# Designing a minibinder against an Apea-like HEPN domain

A phenylalanine sits on one of the target's helices, surrounded by leucine, methionine and alanine, with a polar loop nearby. This surface belongs to an Apea-like HEPN domain-containing protein from Xanthomonadaceae, and our binder is a helical protein of 66 residues.

Target sequence: MNVEHHTALKLLMAFSRIEFALKQIPEFVNGAVGNTPDTQWSAFYVHVRWNIQSQLNQEDKDLLLGTGPNDPPPMKMQVSAQHRIEFVDAPLGNGPEGDRLIDAARRVRNNLVHGGKEHARQQRYPGHDDRLARAAINVMFLAMASHPEVSQLAFYD

Starting binder: MSEPEKFLLKLAKIITKNEGASKEKGDEAYERTKEYREENGISIDEPASKLLNIYRDILDEVMKEN

Modelled complex:
């Protein structure tokens, strides 16, 4: 992705805050005692999907879902048959719109953090990746605001 | 305060912290956003991300003023 540095920083900060909060809530954390915790995103989706669907504007939805003119959704990062990282075009599935929006936002973060130049898709137009990153940030803010405990834990100072 | 306003206030606090702004600048930006909505007839019932985008633009201006 080709994203301005300050936008990239805000995207990474939003994801860092929400994942930190999720890992502190037993329903939303995965892992055995003594091991590195992982986020149980699918459990969290149940709580926030409606607010994300109802509160995200149509332009951001179109960017993230790939329903805008000639825009596919963000590429999926996965393990290849050779057990290496690969980025592929893949549908977001047929689940609830709020879940698909969160899945798309998580793909945007993964592409920013783990995508190299050889994996990067050329932008369809100038500023596309910046708009996509800003849409993903908005999804994370709505998700954090939609759960009382997550919103408190994400910004506890 | 109404449920939509409670949600918008929570979003404003989240954005303020994510932008690294002080509480005082966040509060100023929130009041200016409220004034902007009232002056332009923008309903609190608009999708929250639209109001969030307005808040973020105003917060950026407030952060530049010192």
């Amino acid at each position: 992705m080709n994203v301005e540095h300050h936008t990239a920083l805000k995207l990474l900060m939003a994801f860092s805050r929400i994942e930190f909060a999720l890992k502190q809530i037993p329903e939303f954390v995965n892992g055995a005692v003594g091991n590195t915790p992982d986020t149980q995103w699918s459990a969290f989706y149940v709580h926030v999907r409606w607010n994300i669907q109802s509160q995200l504007n149509q332009e951001d939805k179109d960017l993230l879902l790939g329903t805008g003119p000639n825009d596919p959704p963000p590429m999926k990062m996965q393990v290849s048959a050779q057990h290496r990282i690969e980025f592929v075009d893949a549908p977001l599935g047929n689940g609830p719109e709020g879940d698909r929006l969160i899945d798309a936002a998580r793909r945007v973060r993964n592409n920013l953090v783990h995508g190299g130049k050889e994996h990067a898709r050329q932008q369809r137009y100038p500023g596309h990746d910046d708009r996509l990153a800003r849409a993903a940030i908005n999804v994370m803010f709505l998700a954090m605001a939609s759960h009382p405990e997550v919103s408190q834990l994400a910004f506890y100072d | 305060m109404s449920e939509p306003e409670k949600f918008l206030l929570k979003l404003a606090k989240i954005i303020t912290k994510n932008e690294g702004a002080s509480k005082e600048k966040g509060d100023e930006a929130y009041e200016r956003t409220k004034e902007y909505r009232e002056e332009n007839g923008i309903s609190i019932d608009e999708p929250a991300s639209k109001l969030l985008n307005i808040y973020r633009d105003i917060l950026d201006e407030v952060m530049k003023e010192n």

All structures here, and every gain, loss or tie, come from computation rather than measurement. Each variant is built on and compared with the parent sequence, meaning the best design so far. Replacements are always in the binder, whose first and third helices face the target's phenylalanine, F141.

## Along the first helix

The first replacement is N18S. Binder N18 hydrogen-bonds to the backbone of target K10 and A14 and rests against F141. Introducing N18S increases the predicted affinity, and this variant becomes the parent sequence. Serine gives up those hydrogen bonds but touches both F141 and F155, suggesting that a smaller side chain fits better beside these rings.

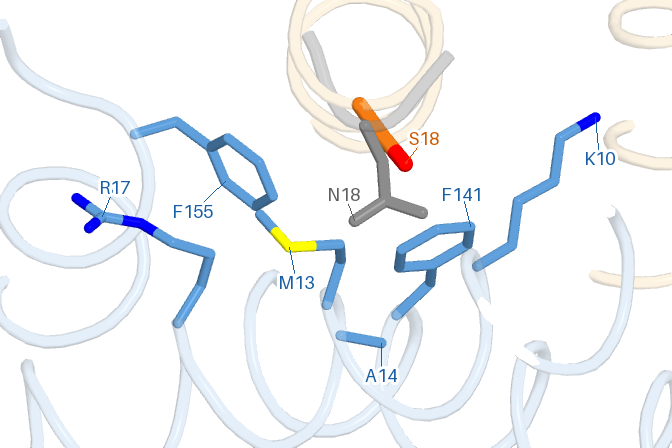
N18S near target K10, A14, F141 and F155, with the old side chain gray, the new one orange and target residues blue. Dashes in these pictures mark polar contacts in a single prediction; only those that persist from model to model count as bonds in the text.

Next comes K17E+E19D. Binder K17 lies against target F155 and forms a salt bridge with D157, while E19 pairs with target K10. Carrying both replacements, the binder is expected to attach less firmly. D19 keeps its salt bridge and E17 still touches F155, but the pairing with D157 is gone. An acid facing an acid is a plausible cause, though neither replacement is tested alone.

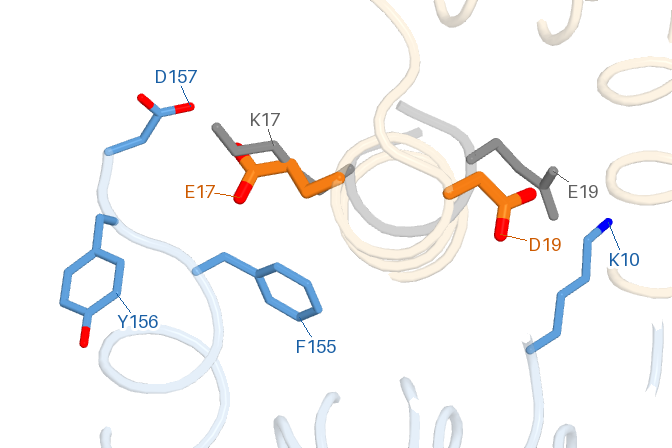
K17E+E19D with target K10, F155, Y156 and D157.

F7L+K17N changes the same lysine along with binder F7, which lies across target Q55, L142 and A145. Versus the parent sequence, this variant is predicted to bind worse. L7 reaches only Q55, and N17 trades F155 and D157 for packing and a hydrogen bond with Y156. Lost hydrophobic contact or lost charge pairing could each be responsible.

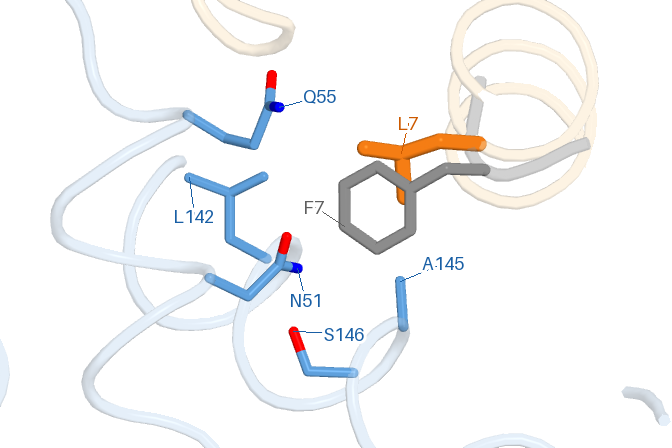
F7L with target Q55, L142 and A145.

## The flanks of the interface

R56M alters the third helix, where the binder's arginine hydrogen-bonds to target N138. With methionine in place, the modelled binder holds the target about as before, so the parent sequence stays. M56 packs against I137 and F141, and binder D57 and D60 gain salt bridges to target R134 and K10, respectively. These gains may simply offset the lost hydrogen bond.

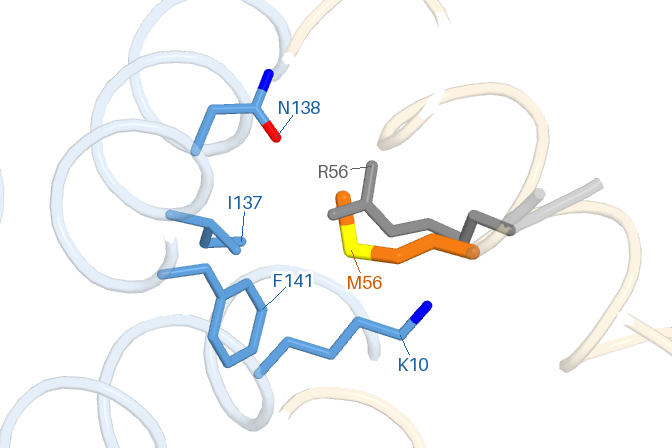
R56M with target I137, N138 and F141.

K10L+E19D involves the binder's own K10, which touches target A145 and hydrogen-bonds to its backbone, and E19, the partner of the target's K10. Introducing the pair leaves predicted affinity essentially unchanged, and it is not kept. Leucine still touches A145 and aspartate preserves the salt bridge, so the lysine's hydrogen bond appears dispensable.

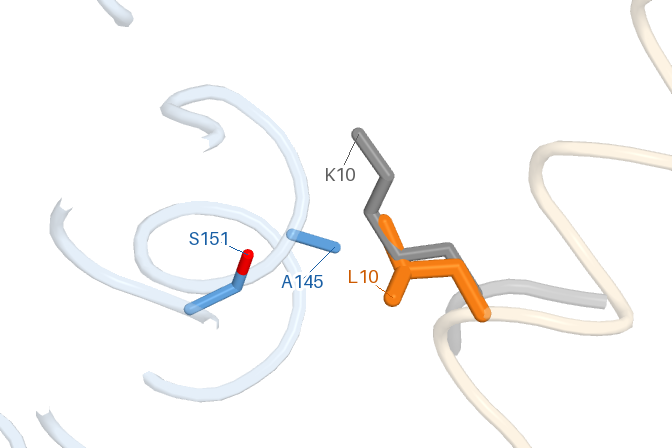
K10L with target A145 and S151.

## Around target F141 and Q55

In L11H+A48L, binder L11 starts out nestled among target F141, L142 and A145, while A48 sits against Q55 and hydrogen-bonds to it through its backbone. Carrying these replacements, the binder is predicted to attach far less firmly. No reliable bound arrangement emerges, so there are no new contacts to read. A polar ring in a greasy patch and extra bulk beside Q55 are both suspects.

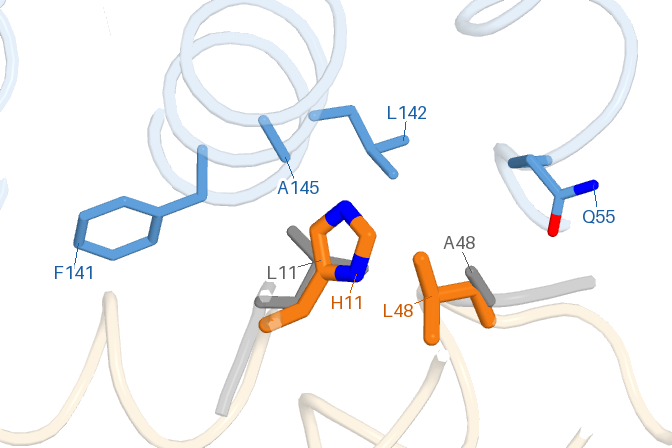
L11H+A48L with target Q55, F141, L142 and A145.

I14V trims a methyl group from a binder residue that touches target F141, M144, A145 and F155. Against the parent sequence, the computed binding is far worse. Valine no longer reaches F155, and binder K10 and S49 lose their links to the A145 backbone and N138, respectively. Isoleucine's extra length probably helps fill this hydrophobic space.

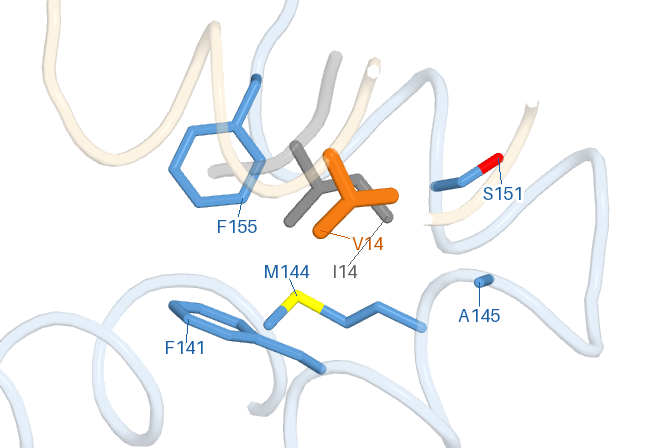
I14V with target F141, M144, A145 and F155.

K25E+L52I combines a change at binder K25, on the second helix and without a lasting target contact, with one at L52, which leans on target F141. With both in place, the binder is predicted to hold the target more tightly, and this becomes the parent sequence. I52 touches N138 as well as F141, binder R56 gains I137, and binder D60 pairs with target K10. Improved packing is a reasonable guess, but E25, though it still makes no steady contact, could contribute through charge or helix stability.

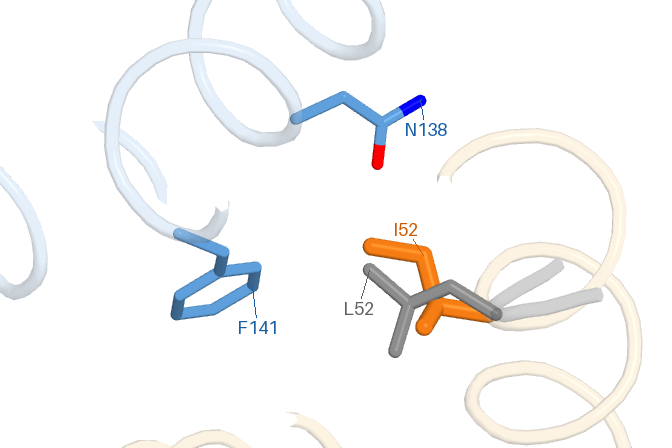
L52I with target N138 and F141.

I14V is now tried on this new parent sequence, where I14 still meets target F141, M144, A145 and F155. Introducing it sharply decreases the predicted affinity. This time valine loses both aromatic partners, and binder K10 again drops its hydrogen bond. Seeing this in two backgrounds strengthens the inference that position 14 needs isoleucine's reach.

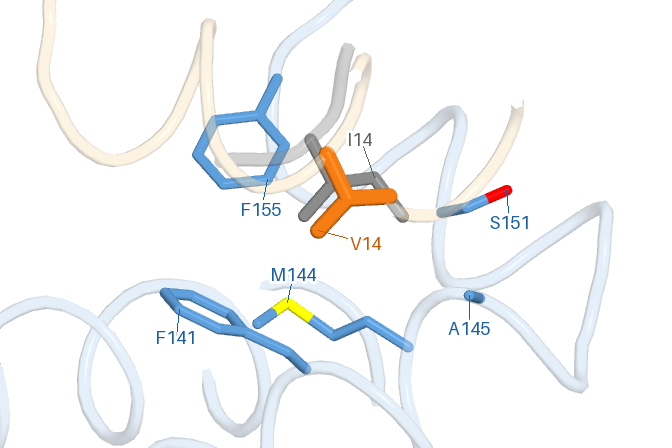
I14V with target F141, M144, A145 and F155.

L11F+I52Y puts rings in place of binder L11, which contacts target F141, L142 and A145, and I52, which contacts N138 and F141. So equipped, the binder is expected to attach much less firmly. The complex has no dependable modelled structure. The rings may crowd F141, but their effects cannot be separated.

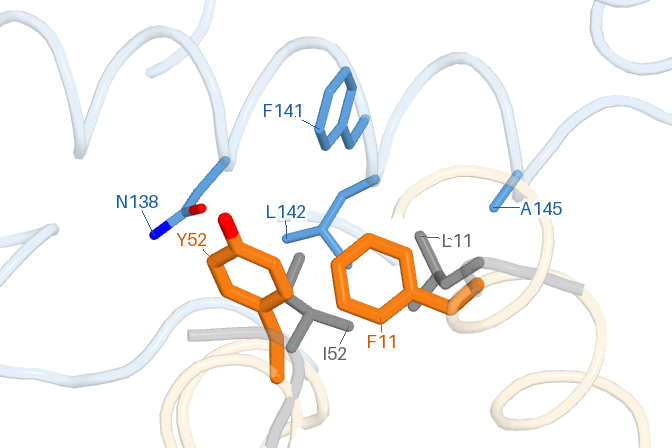
L11F+I52Y with target N138, F141, L142 and A145.

L11F+A48M pairs the same replacement of L11 with a longer side chain at A48, the binder residue against target Q55. Versus the parent sequence, it is predicted to bind far worse. Again the binder finds no convincing placement. Excess bulk could be the trouble at either position.

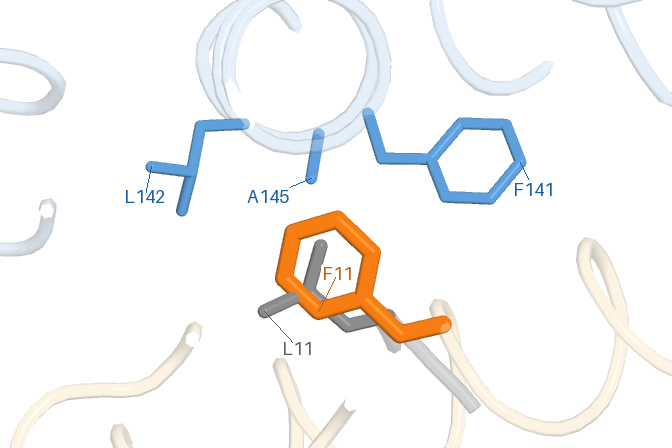
L11F with target F141, L142 and A145.

A48L on its own isolates the alanine that packs against and hydrogen-bonds to target Q55. Once leucine is installed, the modelled binder holds the target far more loosely. L48 retains alanine's contacts, but its neighbors suffer: binder F7 loses Q55 and L142, and P47 loses Q55. The larger side chain seems to wedge the surfaces apart. That could also explain the earlier variants with a bulky residue 48, so they say little about position 11.

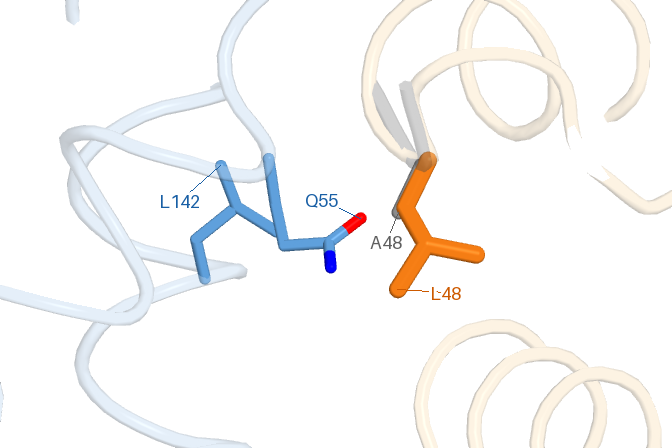
A48L with target Q55 and L142.

## The rim and the hydrophobic patch

D60E lengthens the binder acid that pairs with target K10. Introducing it leaves the computed affinity about the same, and the parent sequence is retained. The salt bridge survives, although binder K10 loses its hydrogen bond and I52 and R56 slip away from F141 and I137, respectively. Either acid apparently serves here, and those other contacts seem to cost little.

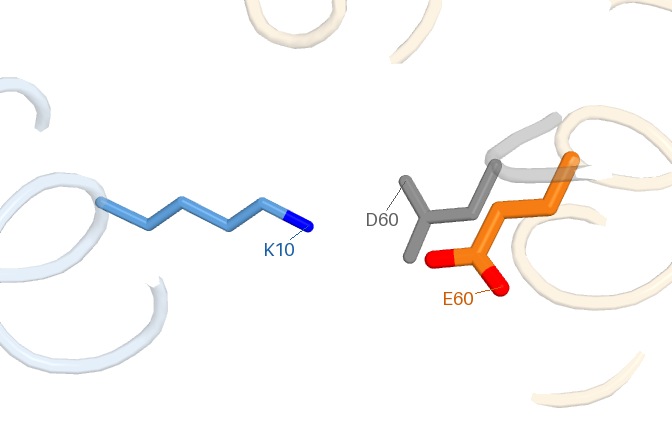
D60E with target K10.

K10F replaces the binder lysine that touches target A145 and hydrogen-bonds to its backbone. Carrying phenylalanine, the binder is predicted to attach less firmly. F10 keeps A145 and adds S151, so the contacts alone do not explain the decline. Leucine also lacked the hydrogen bond and was tolerated alongside E19D, which points tentatively to the ring's size or shape.

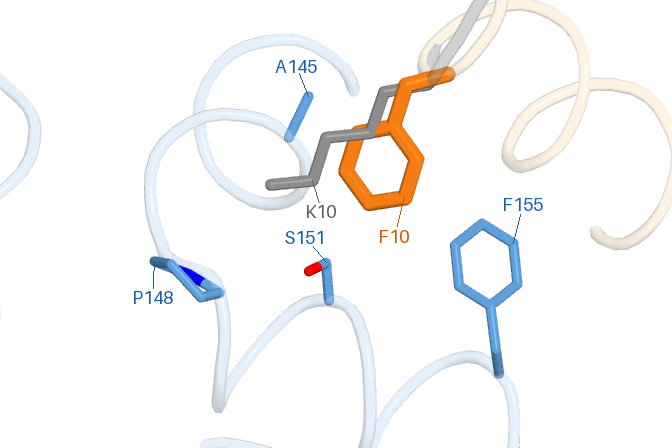
K10F with target A145, P148, S151 and F155.

L11N exchanges the binder leucine among target F141, L142 and A145 for a polar residue of similar size. Compared with the parent sequence, its predicted binding is far worse. Asparagine only grazes those partners, and binder I14, I52 and R56 lose M144, F141 and I137, respectively. An amide is probably a poor match for this nonpolar surface, and the surrounding packing loosens with it.

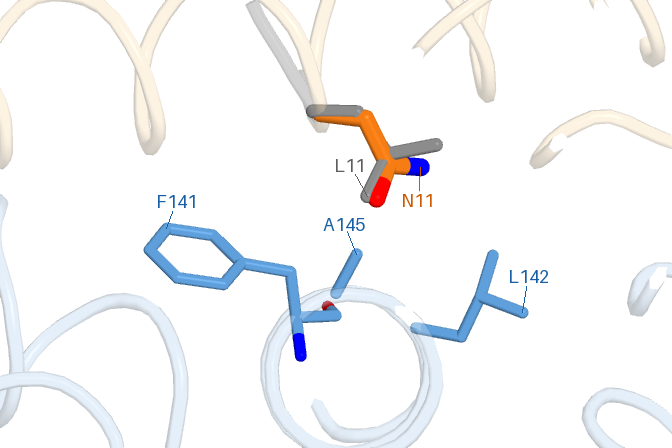
L11N with target F141, L142 and A145.

R56W changes a binder arginine that now lies against target I137 and F141 while hydrogen-bonding to N138. With tryptophan there, the binder is expected to hold the target more loosely. W56 touches R134, I137 and F141 but makes no hydrogen bond to N138, while binder I52 loses F141 and binder K10 its bond to A145. Methionine gave up the N138 bond without a penalty, so the rigid, bulky ring is the likelier problem.

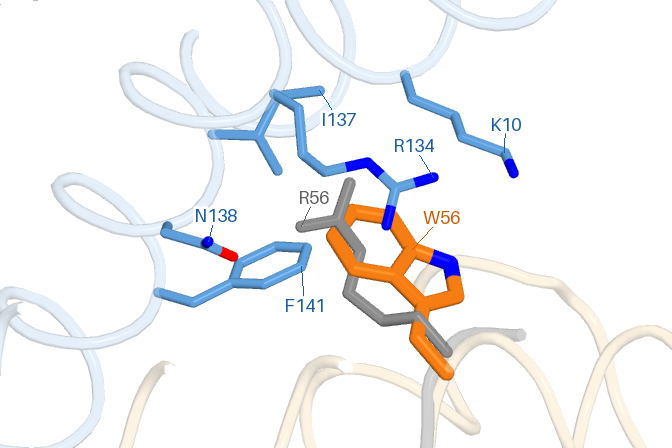
R56W with target R134, I137, N138 and F141.

F7A removes the binder ring that spans target Q55, L142 and A145. Introducing it greatly decreases the predicted affinity. Alanine makes no lasting contact, and binder P47 also lets go of Q55. Together with leucine's shorter reach in F7L+K17N, this suggests that a large side chain is needed to bridge the target's helix and Q55.

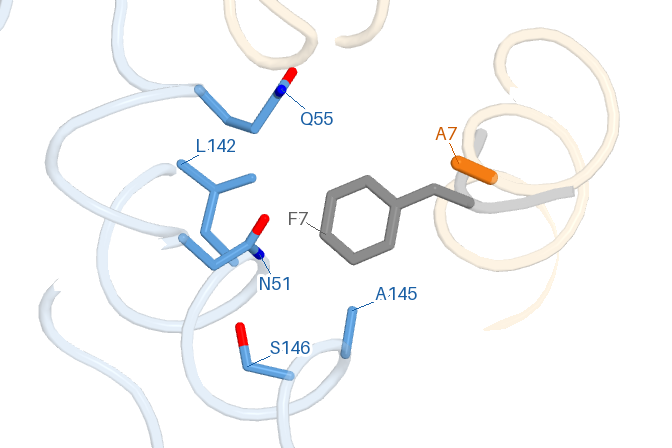
F7A with target Q55, L142 and A145.

## The third helix and its partners

R56M returns, now on a parent sequence containing K25E+L52I, where the arginine contacts target I137, N138 and F141. Carrying methionine, the binder is predicted to attach more firmly, and this variant becomes the parent sequence. M56 packs against R134, I137 and F141. Binder N53 gains a hydrogen bond to R134 and I14 reaches S151, while K17 leaves F155 and I52 leaves F141. A flexible, uncharged chain may suit this spot beside the positive R134, and the earlier tie suggests that the benefit depends on the surrounding sequence.

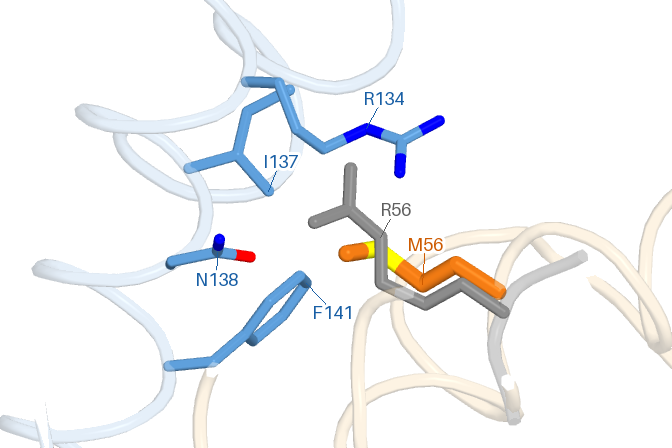
R56M with target R134, I137, N138 and F141.

S49P alters a binder serine that hydrogen-bonds to the backbone of target Q55 and to both the backbone and side chain of N57, while touching L56 and N138. Versus the parent sequence, it is predicted to bind far worse. Proline touches L56, N57 and N138 but makes none of the hydrogen bonds, as expected of a residue with no backbone NH or hydroxyl. Binder P47 loses Q55 and N57, and L11 loses L142. New contacts at binder positions 14, 17 and 18 evidently do not compensate.

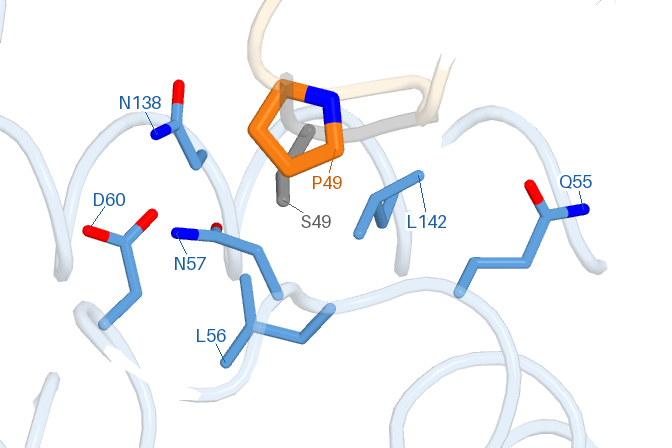
S49P with target Q55, L56, N57 and N138.

## What this target wants

The best design carries N18S+K25E+L52I+R56M and is predicted to bind far better than the starting binder, with a confidently modelled interface.

Final binder: MSEPEKFLLKLAKIITKSEGASKEEGDEAYERTKEYREENGISIDEPASKLINIYMDILDEVMKEN

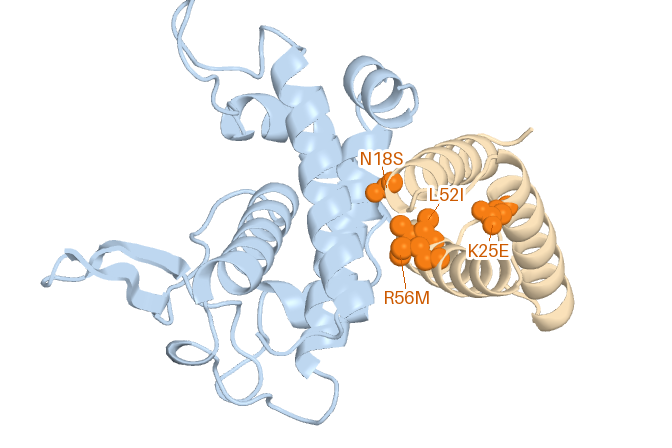
The final complex, with the target pale blue, the binder pale orange and side chains that differ from the start as orange spheres.

The predictions favor a closely fitted hydrophobic face against target F141, L142, M144 and A145. On the binder, that means a large ring at position 7, leucine at 11 and isoleucine at 14, with a small serine at 18. Shrinking 7 or 14, or making 11 polar, is costly in the models.

Beside target Q55 to N57, they favor a small residue at binder position 48 and a hydrogen-bond donor such as serine at 49, so avoid bulk at the former and proline at the latter. Near target R134 and I137, methionine is preferred at 56 in the design that also carries I52 and E25, a pair whose individual contributions remain unresolved.

The rim looks more forgiving. Either acid at binder positions 19 and 60 can pair with target K10, and K17 is sensible to retain, although it is only ever changed alongside another residue. Even here, the predictions discourage a ring at binder position 10, as they do tryptophan at 56: a side chain's fit appears to matter more than how many neighbors it touches.